How does a binder grip a surface where aromatic and aliphatic side chains sit right beside hydroxyls, amides and a carboxylate? It has to cover the greasy groups without leaving the polar ones short of partners. That is the problem at this site on DNA endonuclease V from Kyanoviridae, and our binder is a nanobody. Every structure and every change in binding here is computed from modelled interfaces, not measured.

Here is the target: MPLTLPILDTPINNNIIVQDDFMPDDYCDYLIHQMTDISSYFPWHWGEVLPQEHKDMPGVDITCPHVRNWQFSHVFWLYGNENSPYCHLIQPLINQINPDVLYRIKANIAPWEETQVTHGFHTDESYAGLTSVYYTNTNNGATVFRTVNEEGEYEYTEVESKRNRLVTFDNRIMHSGKTQNDAQFRVVLAINYFKHSVFFR

And here is the starting nanobody: QVQLVEYGGGSVQAGGYLRLSCVASGSLYSFYSMGWYRQAPGKERELVASINFADRTNYADSVKGRFTISRDNAKNTVYLQMNSLKPEDTAVYYCAARGFSPSGETYWGQGTQVTVSS

Predicted structure:
Amino acid sequence: MPLTLPILDTPINNNIIVQDDFMPDDYCDYLIHQMTDISSYFPWHWGEVLPQEHKDMPGVDITCPHVRNWQFSHVFWLYGNENSPYCHLIQPLINQINPDVLYRIKANIAPWEETQVTHGFHTDESYAGLTSVYYTNTNNGATVFRTVNEEGEYEYTEVESKRNRLVTFDNRIMHSGKTQNDAQFRVVLAINYFKHSVFFR
Amino acid sequence: QVQLVEYGGGSVQAGGYLRLSCVASGSLYSFYSMGWYRQAPGKERELVASINFADRTNYADSVKGRFTISRDNAKNTVYLQMNSLKPEDTAVYYCAARGFSPSGETYWGQGTQVTVSS
């Protein structure tokens, strides 16, 4: 199914789209296997979920409570270029999303937490565009969105991790990750892109 | 420092069975994947079986239907049940794991000898 998001006249922070069974039935299993099987030697790099050097960037809220701020990641695609010899793994996902401009694709693997915590809220990009998160495994972790209601109060919406689910939202919406305690790891891909056909067709 | 220790190797006649165990130590964190490799004299080390954090398993074609990998997270132990053993299964068997490390390194055990006589 092609990903097409209409321009809405509502506040931009309300435009969150969830699509279950986004890819062919066995693609998700193939992808997580290739990224985590011992024989693939898939490279994961340690990093902070919200690095301290980014604390002053637009769209970062460092006032949120944080118990743990690290994970492992792999950047497939960065600024119009392949950043990894493993890009063949995500080409079917790129084709299904069908972006006009692709900025970044990054996989994250986050470890188990006994007590679920929500990391600091942020945006991935400071300019107009779309962010999608593709979930490779089902667990009680989530993407948490923070919006502001008409009374000026924060409202929170959670999209739980579910195998083969894609969530797509305006990249200006504040969001965060919530950790899981029912699986050893949570594995997701974050995709930052632009798709012109959403707006003026 | 994470250590992997293999148990259960030995000698057996063809058609027999063995069960290998691999106990992880030195770390509180779980691995996202573990497996068994083997190396026969004059040959390259090869994957025999793997299991990931979600219990998805993979087997070399030469052992499918005869070997079973499993794990017990409470004991940080991975097992390899080897049935219907053949002389061709003779090798040093190594436990391996991948998890949280600075460079994504594979951790290896010392290995345990398995010898299958005809």
């Amino acid at each position: 199914m092609p990903l097409t998001l209409p321009i809405l006249d509502t506040p931009i922070n309300n435009n969150i789209i969830v699509q279950d069974d986004f890819m062919p039935d066995d693609y998700c299993d193939y992808l997580i296997h290739q990224m985590t099987d011992i024989s693939s030697y898939f490279p994961w790099h340690w990093g902070e979920v919200l690095p301290q050097e980014h604390k002053d960037m637009p769209g970062v809220d460092i006032t949120c409570p944080h118990v743990r701020n690290w994970q492992f990641s792999h950047v497939f695609w960065l600024y119009g270029n392949e950043n990894s010899p493993y890009c063949h793994l995500i080409q079917p996902l790129i084709n299904q999303i069908n972006p006009d401009v692709l900025y970044r694709i990054k996989a994250n693997i986050a470890p188990w937490e006994e007590t679920q915590v929500t990391h600091g809220f942020h945006t991935d990009e400071s300019y107009a565009g779309l962010t999608s998160v593709y979930y490779t495994n089902t667990n009680n972790g989530a993407t948490v969105f923070r919006t502001v209601n008409e009374e000026g109060e924060y409202e929170y919406t959670e999209v739980e991790s579910k195998r083969n689910r894609l969530v797509t939202f305006d990249n200006r919406i504040m969001h965060s990750g919530k950790t899981q305690n029912d699986a050893q790891f949570r594995v997701v891909l974050a995709i930052n892109y632009f798709k012109h056909s959403v707006f003026f067709r | 420092q994470v250590q992997l220790v293999e148990y259960g190797g030995g000698s057996v006649q063809a058609g027999g069975y063995l069960r290998l165990s691999c106990v992880a130590s030195g770390s509180l964190y779980s691995f996202y994947s573990m497996g068994w490799y083997r190396q026969a004299p004059g040959k390259e080390r090869e994957l025999v079986a793997s299991i990931n954090f979600a219990d998805r398993t993979n087997y070399a074609d030469s052992v499918k239907g005869r070997f079973t990998i499993s794990r017990d997270n409470a004991k940080n132990t991975v097992y390899l049940q080897m049935n219907s053993l053949k002389p061709e299964d003779t090798a040093v068997y190594y436990c391996a794991a991948r998890g949280f490390s600075p460079s994504g390194e594979t951790y290896w055990g010392q290995g345990t000898q398995v010898t299958v006589s005809s």

Numbering runs sequentially along each chain, with no antibody scheme. Each step makes one swap in the reference, meaning the best design so far.

We begin in CDR1 with G35->Y, where the glycine just grazes target I38. If this swap is made, binding is likely to be far poorer. The model cannot place the binder reliably, perhaps because a ring has no room where there was only a hydrogen.

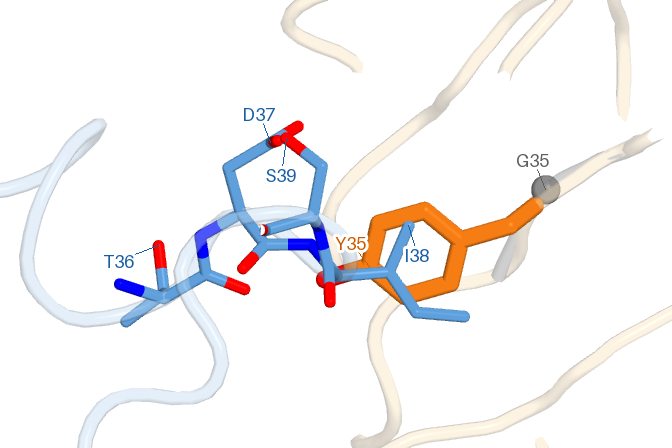
G35->Y on the earlier pose near target T36, D37, I38 and S39, with the old residue gray, the new one orange and the target's residues blue. Each close-up shows one of several predicted models, with close polar atoms joined by dashes; the text counts only contacts that most of the models share.

Next is Y32->S, also in CDR1. This tyrosine lies against target T36, W44, I109 and F185. The predicted call is a loss. Serine keeps T36 and hydrogen-bonds to its backbone, while CDR3 picks up contacts with target I38 and W44. Apparently these cannot replace a ring spanning three hydrophobic side chains.

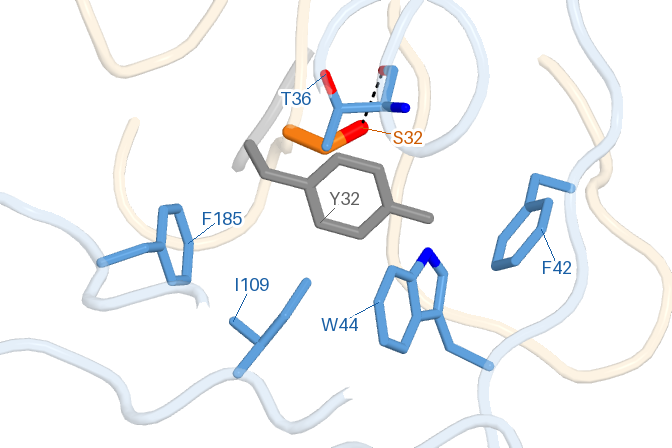
Y32->S with target T36, F42, W44, I109 and F185.

In CDR2, S50->T alters a serine that hydrogen-bonds to target D37. The binder's modelled hold loosens. Threonine keeps the bond and adds contact with target D37 and I38, but binder Y37 loses I38. The extra methyl may crowd out that neighbour.

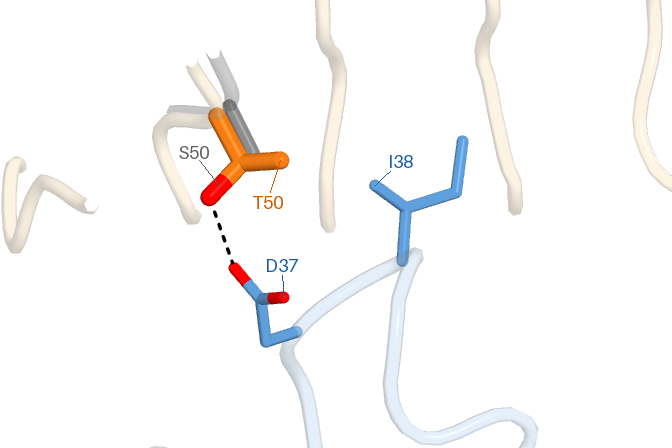
S50->T with target D37 and I38.

Staying in CDR2, take R56->I. The arginine forms a salt bridge with target D29 and leans on target H33. With isoleucine here, binding is likely to be better. The bridge goes, as does binder F53's contact with target N137, while the H33 contact stays. An exposed salt bridge may be worth little, and a compact side chain may cover the histidine more cheaply. This becomes the reference.

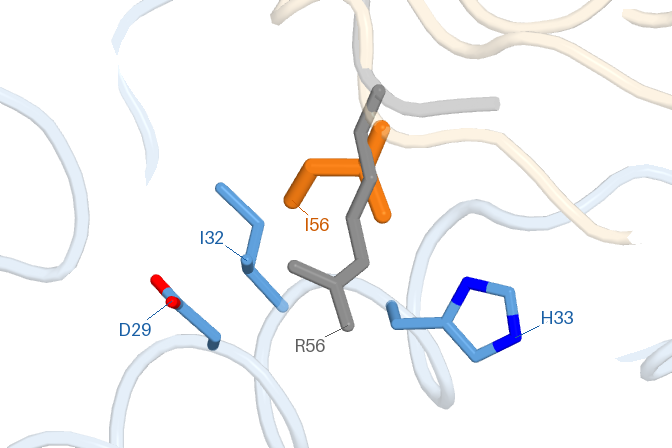
R56->I with target D29, I32 and H33.

Now S33->E, in CDR1. The serine nestles against target D37 and I38 and hydrogen-bonds to the I38 backbone. The computed call is a heavy loss. No dependable complex emerges; plausibly glutamate is too long, and it brings negative charge close to an aspartate.

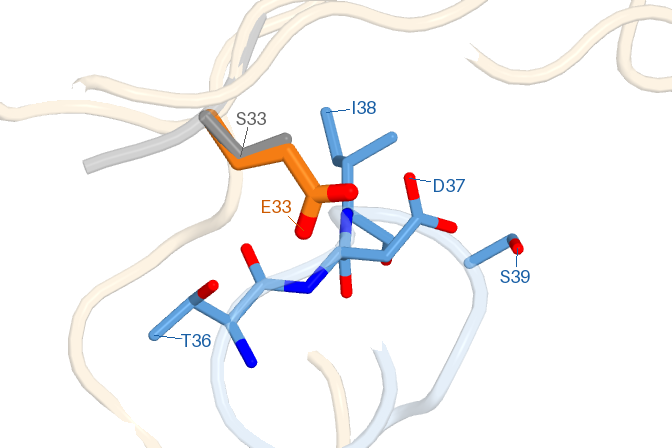
S33->E on the earlier pose, with target T36, D37, I38 and S39.

Y29->Q replaces a CDR1 tyrosine resting on target Q184. The predicted hold loosens sharply. The binder finds no convincing position, which suggests that a flexible amide cannot stand in for the ring.

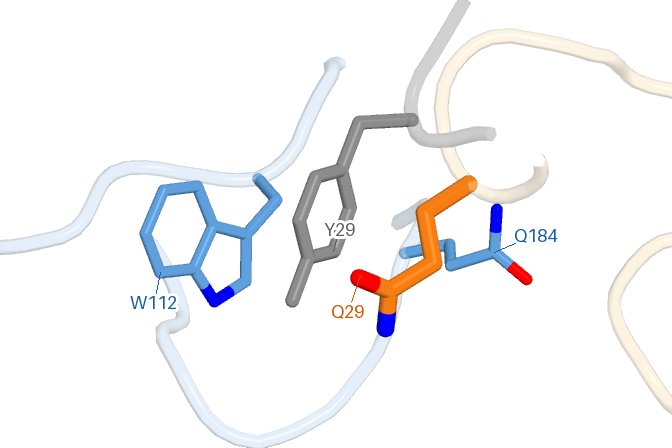
Y29->Q on the earlier pose, with target W112 and Q184.

Y29->L offers a hydrocarbon in place of that same ring on target Q184. If we make it, binding is likely to be poorer. Leucine has no lasting target contact. Binder S30 reaches Q184 and F100 reaches target T36, but binder L28 loses its backbone hydrogen bond to Q184, and Y32 leaves target T36 and W44. The tyrosine seems to help position the whole loop.

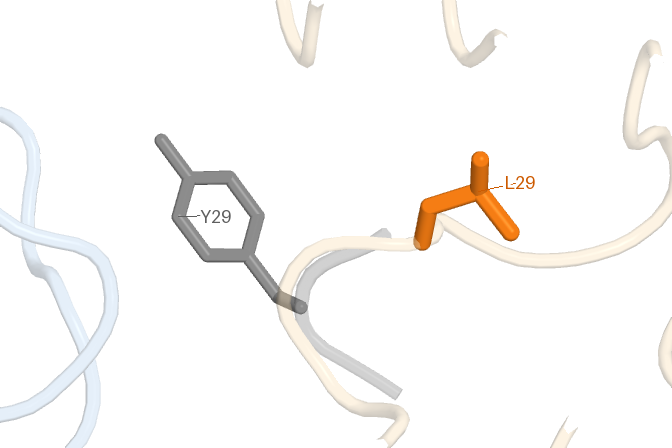
Close-up of Y29->L, with the old binder laid onto the new pose.

With Y29->D, a short acid replaces the tyrosine beside target Q184. The predicted call is a large loss. The model settles on no trustworthy arrangement, again consistent with a loop that needs its ring.

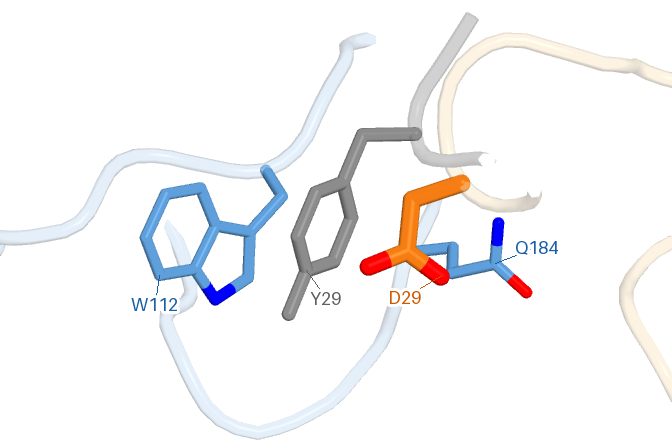
Y29->D on the earlier pose, with target W112 and Q184.

S33->R puts a positive charge where serine meets target D37 and I38. The hold is expected to loosen drastically. There is no reliable pose, and since both charges fare alike, size or the lost hydroxyl is the likelier explanation.

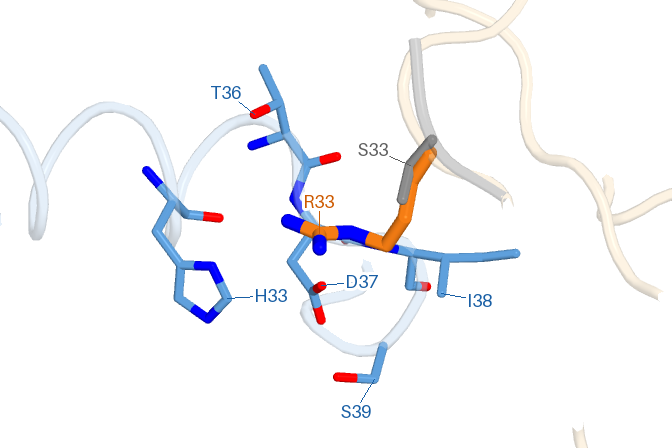
S33->R on the earlier pose, with target H33, T36, D37, I38 and S39.

N52->H changes a CDR2 asparagine that hydrogen-bonds to target T36. With histidine, binding is likely to be much poorer. The complex becomes uncertain; the bulkier ring probably cannot reproduce the amide's bonding geometry.

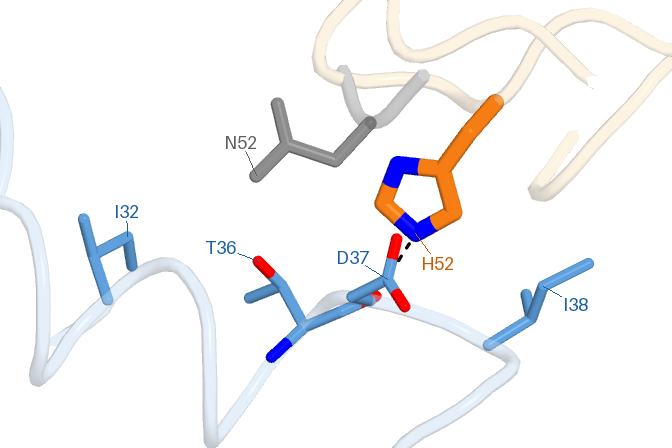
N52->H with target I32, T36, D37 and I38.

Over in CDR3 we have F100->V. The phenylalanine touches target F72, I109, P111 and F185. The computed call is a gain. Valine keeps F72 and I109, gives up the other two and reaches target W44. Elsewhere, binder F53 regains target N137, N73 hydrogen-bonds to target Q184, and T106 meets target I38. A smaller hydrophobe may let the binder seat better, and we carry it forward.

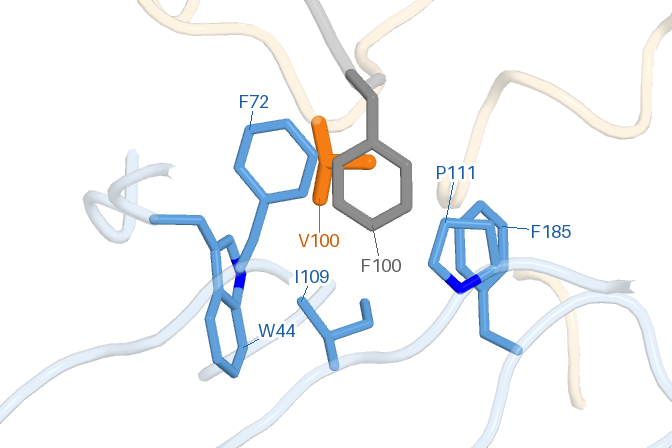
F100->V with target W44, F72, I109, P111 and F185.

Y32->N returns to the ring covering target T36, W44, I109 and F185. The modelled hold loosens greatly. Asparagine retains only T36 and F185. CDR3 gains a backbone hydrogen bond to target I38 and a contact with target H45, but binder Y37 and T106 both leave I38. Like serine, asparagine seems too small and polar for this patch.

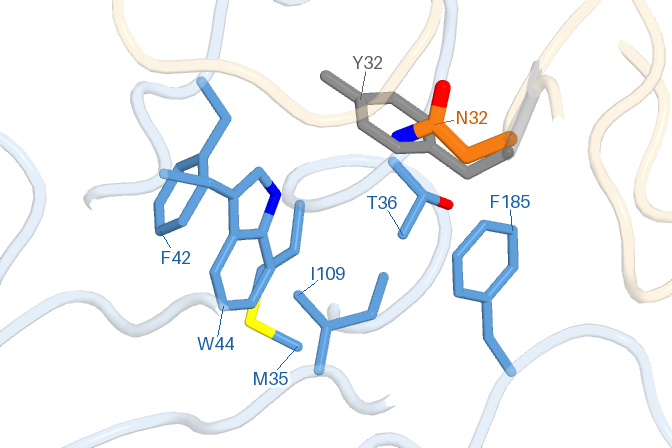
Y32->N with target M35, T36, F42, W44, I109 and F185.

F53->Y adds a hydroxyl to a CDR2 ring surrounded by target I32, T36, N137, Q184, F185 and V187. If it is added, binding is likely to be far poorer. No credible pose results, and I would infer that this pocket lacks either room or a partner for the hydroxyl.

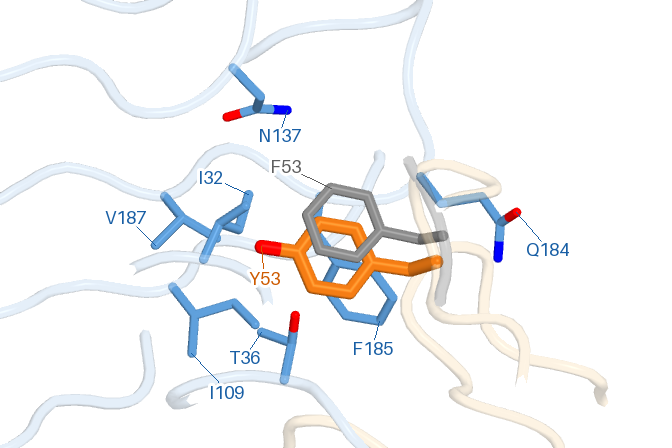
F53->Y on the earlier pose, with target I32, T36, I109, N137, Q184, F185 and V187.

Consider Y29->T, where in the current reference the tyrosine touches target W112 as well as Q184. The predicted call is a steep loss. Threonine keeps Q184 but misses W112, and binder V100 loses target W44. Once more, the ring's influence appears to extend beyond its own contacts.

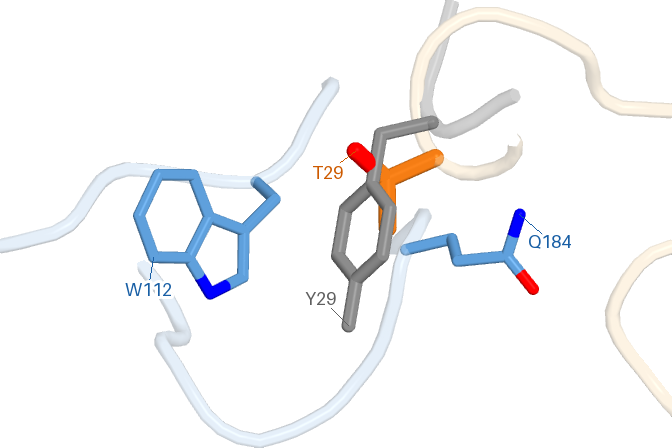
Y29->T with target W112 and Q184.

V100->W swaps the CDR3 valine lying against target W44, F72 and I109. The expected hold loosens severely. Tryptophan trades W44 for F185, and binder S33 gains a hydrogen bond to the backbone of target T36, while T106 leaves target I38. Both aromatics tried here miss W44 and trail valine, suggesting that bulk hinders seating.

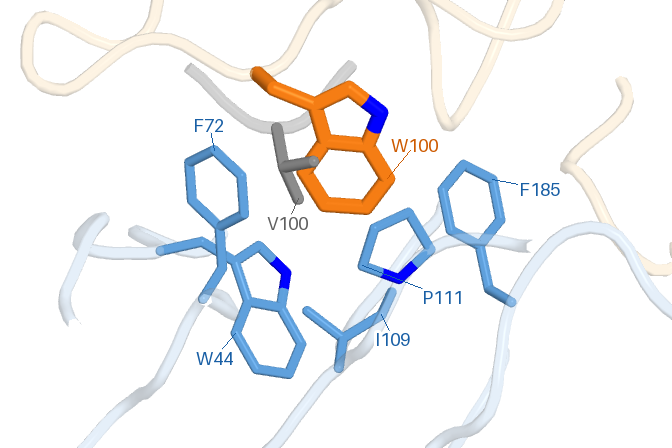
V100->W with target W44, F72, I109, P111 and F185.

A54->L lengthens a CDR2 alanine that has no consistent target contact. With leucine, binding is likely to be better. It reaches target I32 and N137. The backbone of binder Y29 now hydrogen-bonds to target Q184, and in the framework, Y37 bonds to target Y41 and L47 meets target S39, though Y37 and T106 leave target I38. Leucine probably covers surface that alanine leaves bare. This is our new reference.

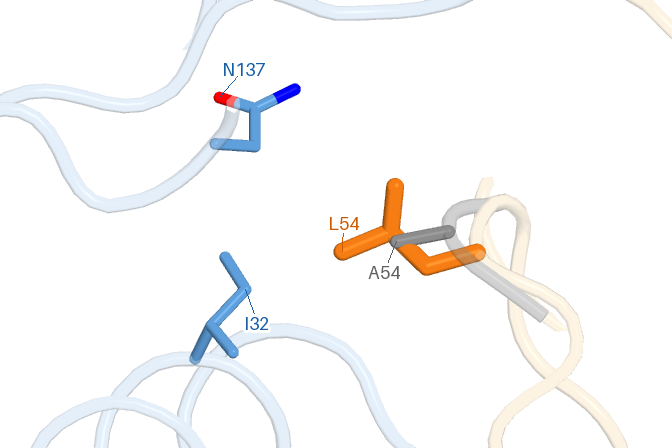
A54->L with target I32 and N137.

L54->F puts a ring where that leucine meets target I32 and N137. The computed call is a major loss. The model offers no secure placement, so the space that takes a leucine may be too tight for a rigid ring.

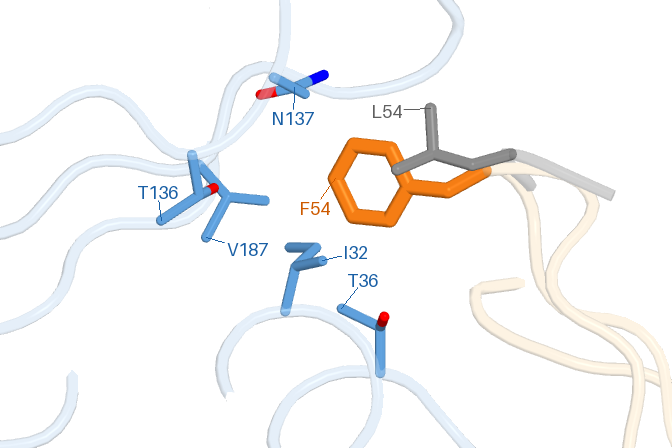
L54->F on the earlier pose, with target I32, T36, T136, N137 and V187.

At the base of CDR3, A96->Y replaces an alanine that only brushes target I38. The predicted hold loosens dramatically. The binder has no well-defined position, and as at binder position 35, crowding near I38 is the likely cause.

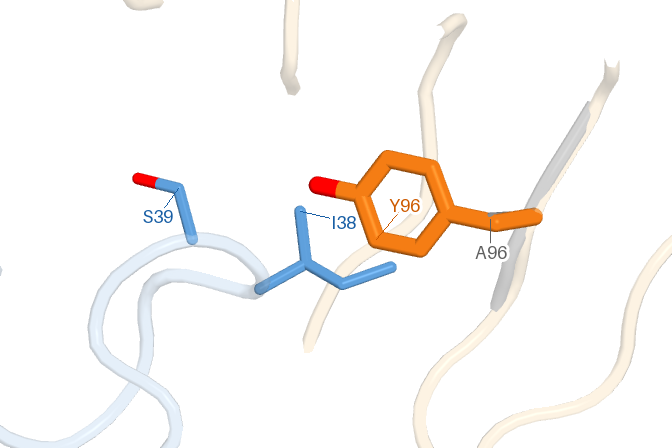
A96->Y on the earlier pose, with target I38 and S39.

The best design overall is therefore R56->I + F100->V + A54->L. It is predicted to bind far better than the start, with a confidently modelled interface.

Here is its sequence: QVQLVEYGGGSVQAGGYLRLSCVASGSLYSFYSMGWYRQAPGKERELVASINFLDITNYADSVKGRFTISRDNAKNTVYLQMNSLKPEDTAVYYCAARGVSPSGETYWGQGTQVTVSS

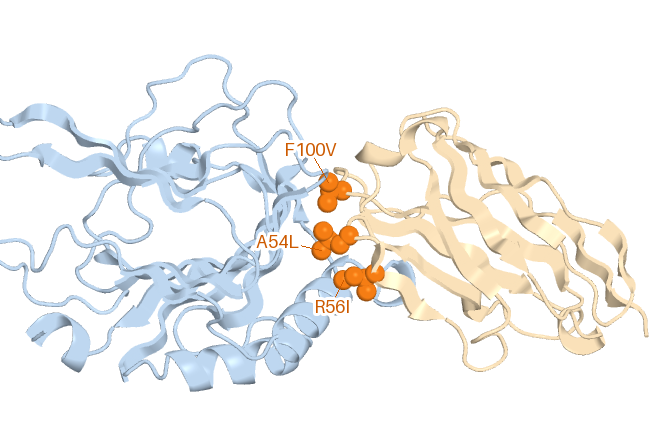
The whole final complex, target pale blue and binder pale orange, with side chains that differ from the start as orange spheres.

So what does this target want? The predictions favor three aromatic anchors on the binder: Y32 across target W44, I109 and F185, F53 in the pocket by target F185 and V187, and Y29 beside target Q184. Around them, they favor moderate aliphatic side chains: L54 against target I32, I56 against target H33, and V100 against target W44, F72 and I109.

Along target T36, D37 and I38, they favor the binder's small hydrogen-bonding residues, S33, S50 and N52, with G35 and A96 left small. Binder R71 and N73 also bond to target Q184, and R98 lies against target I38 and Y41, though no step tests these. What the predictions discourage is added bulk near target I38 and, on the binder, long charged side chains at 33, a hydroxyl on the ring at 53, aromatics at 54 or 100, and giving up the tyrosines at 29 and 32.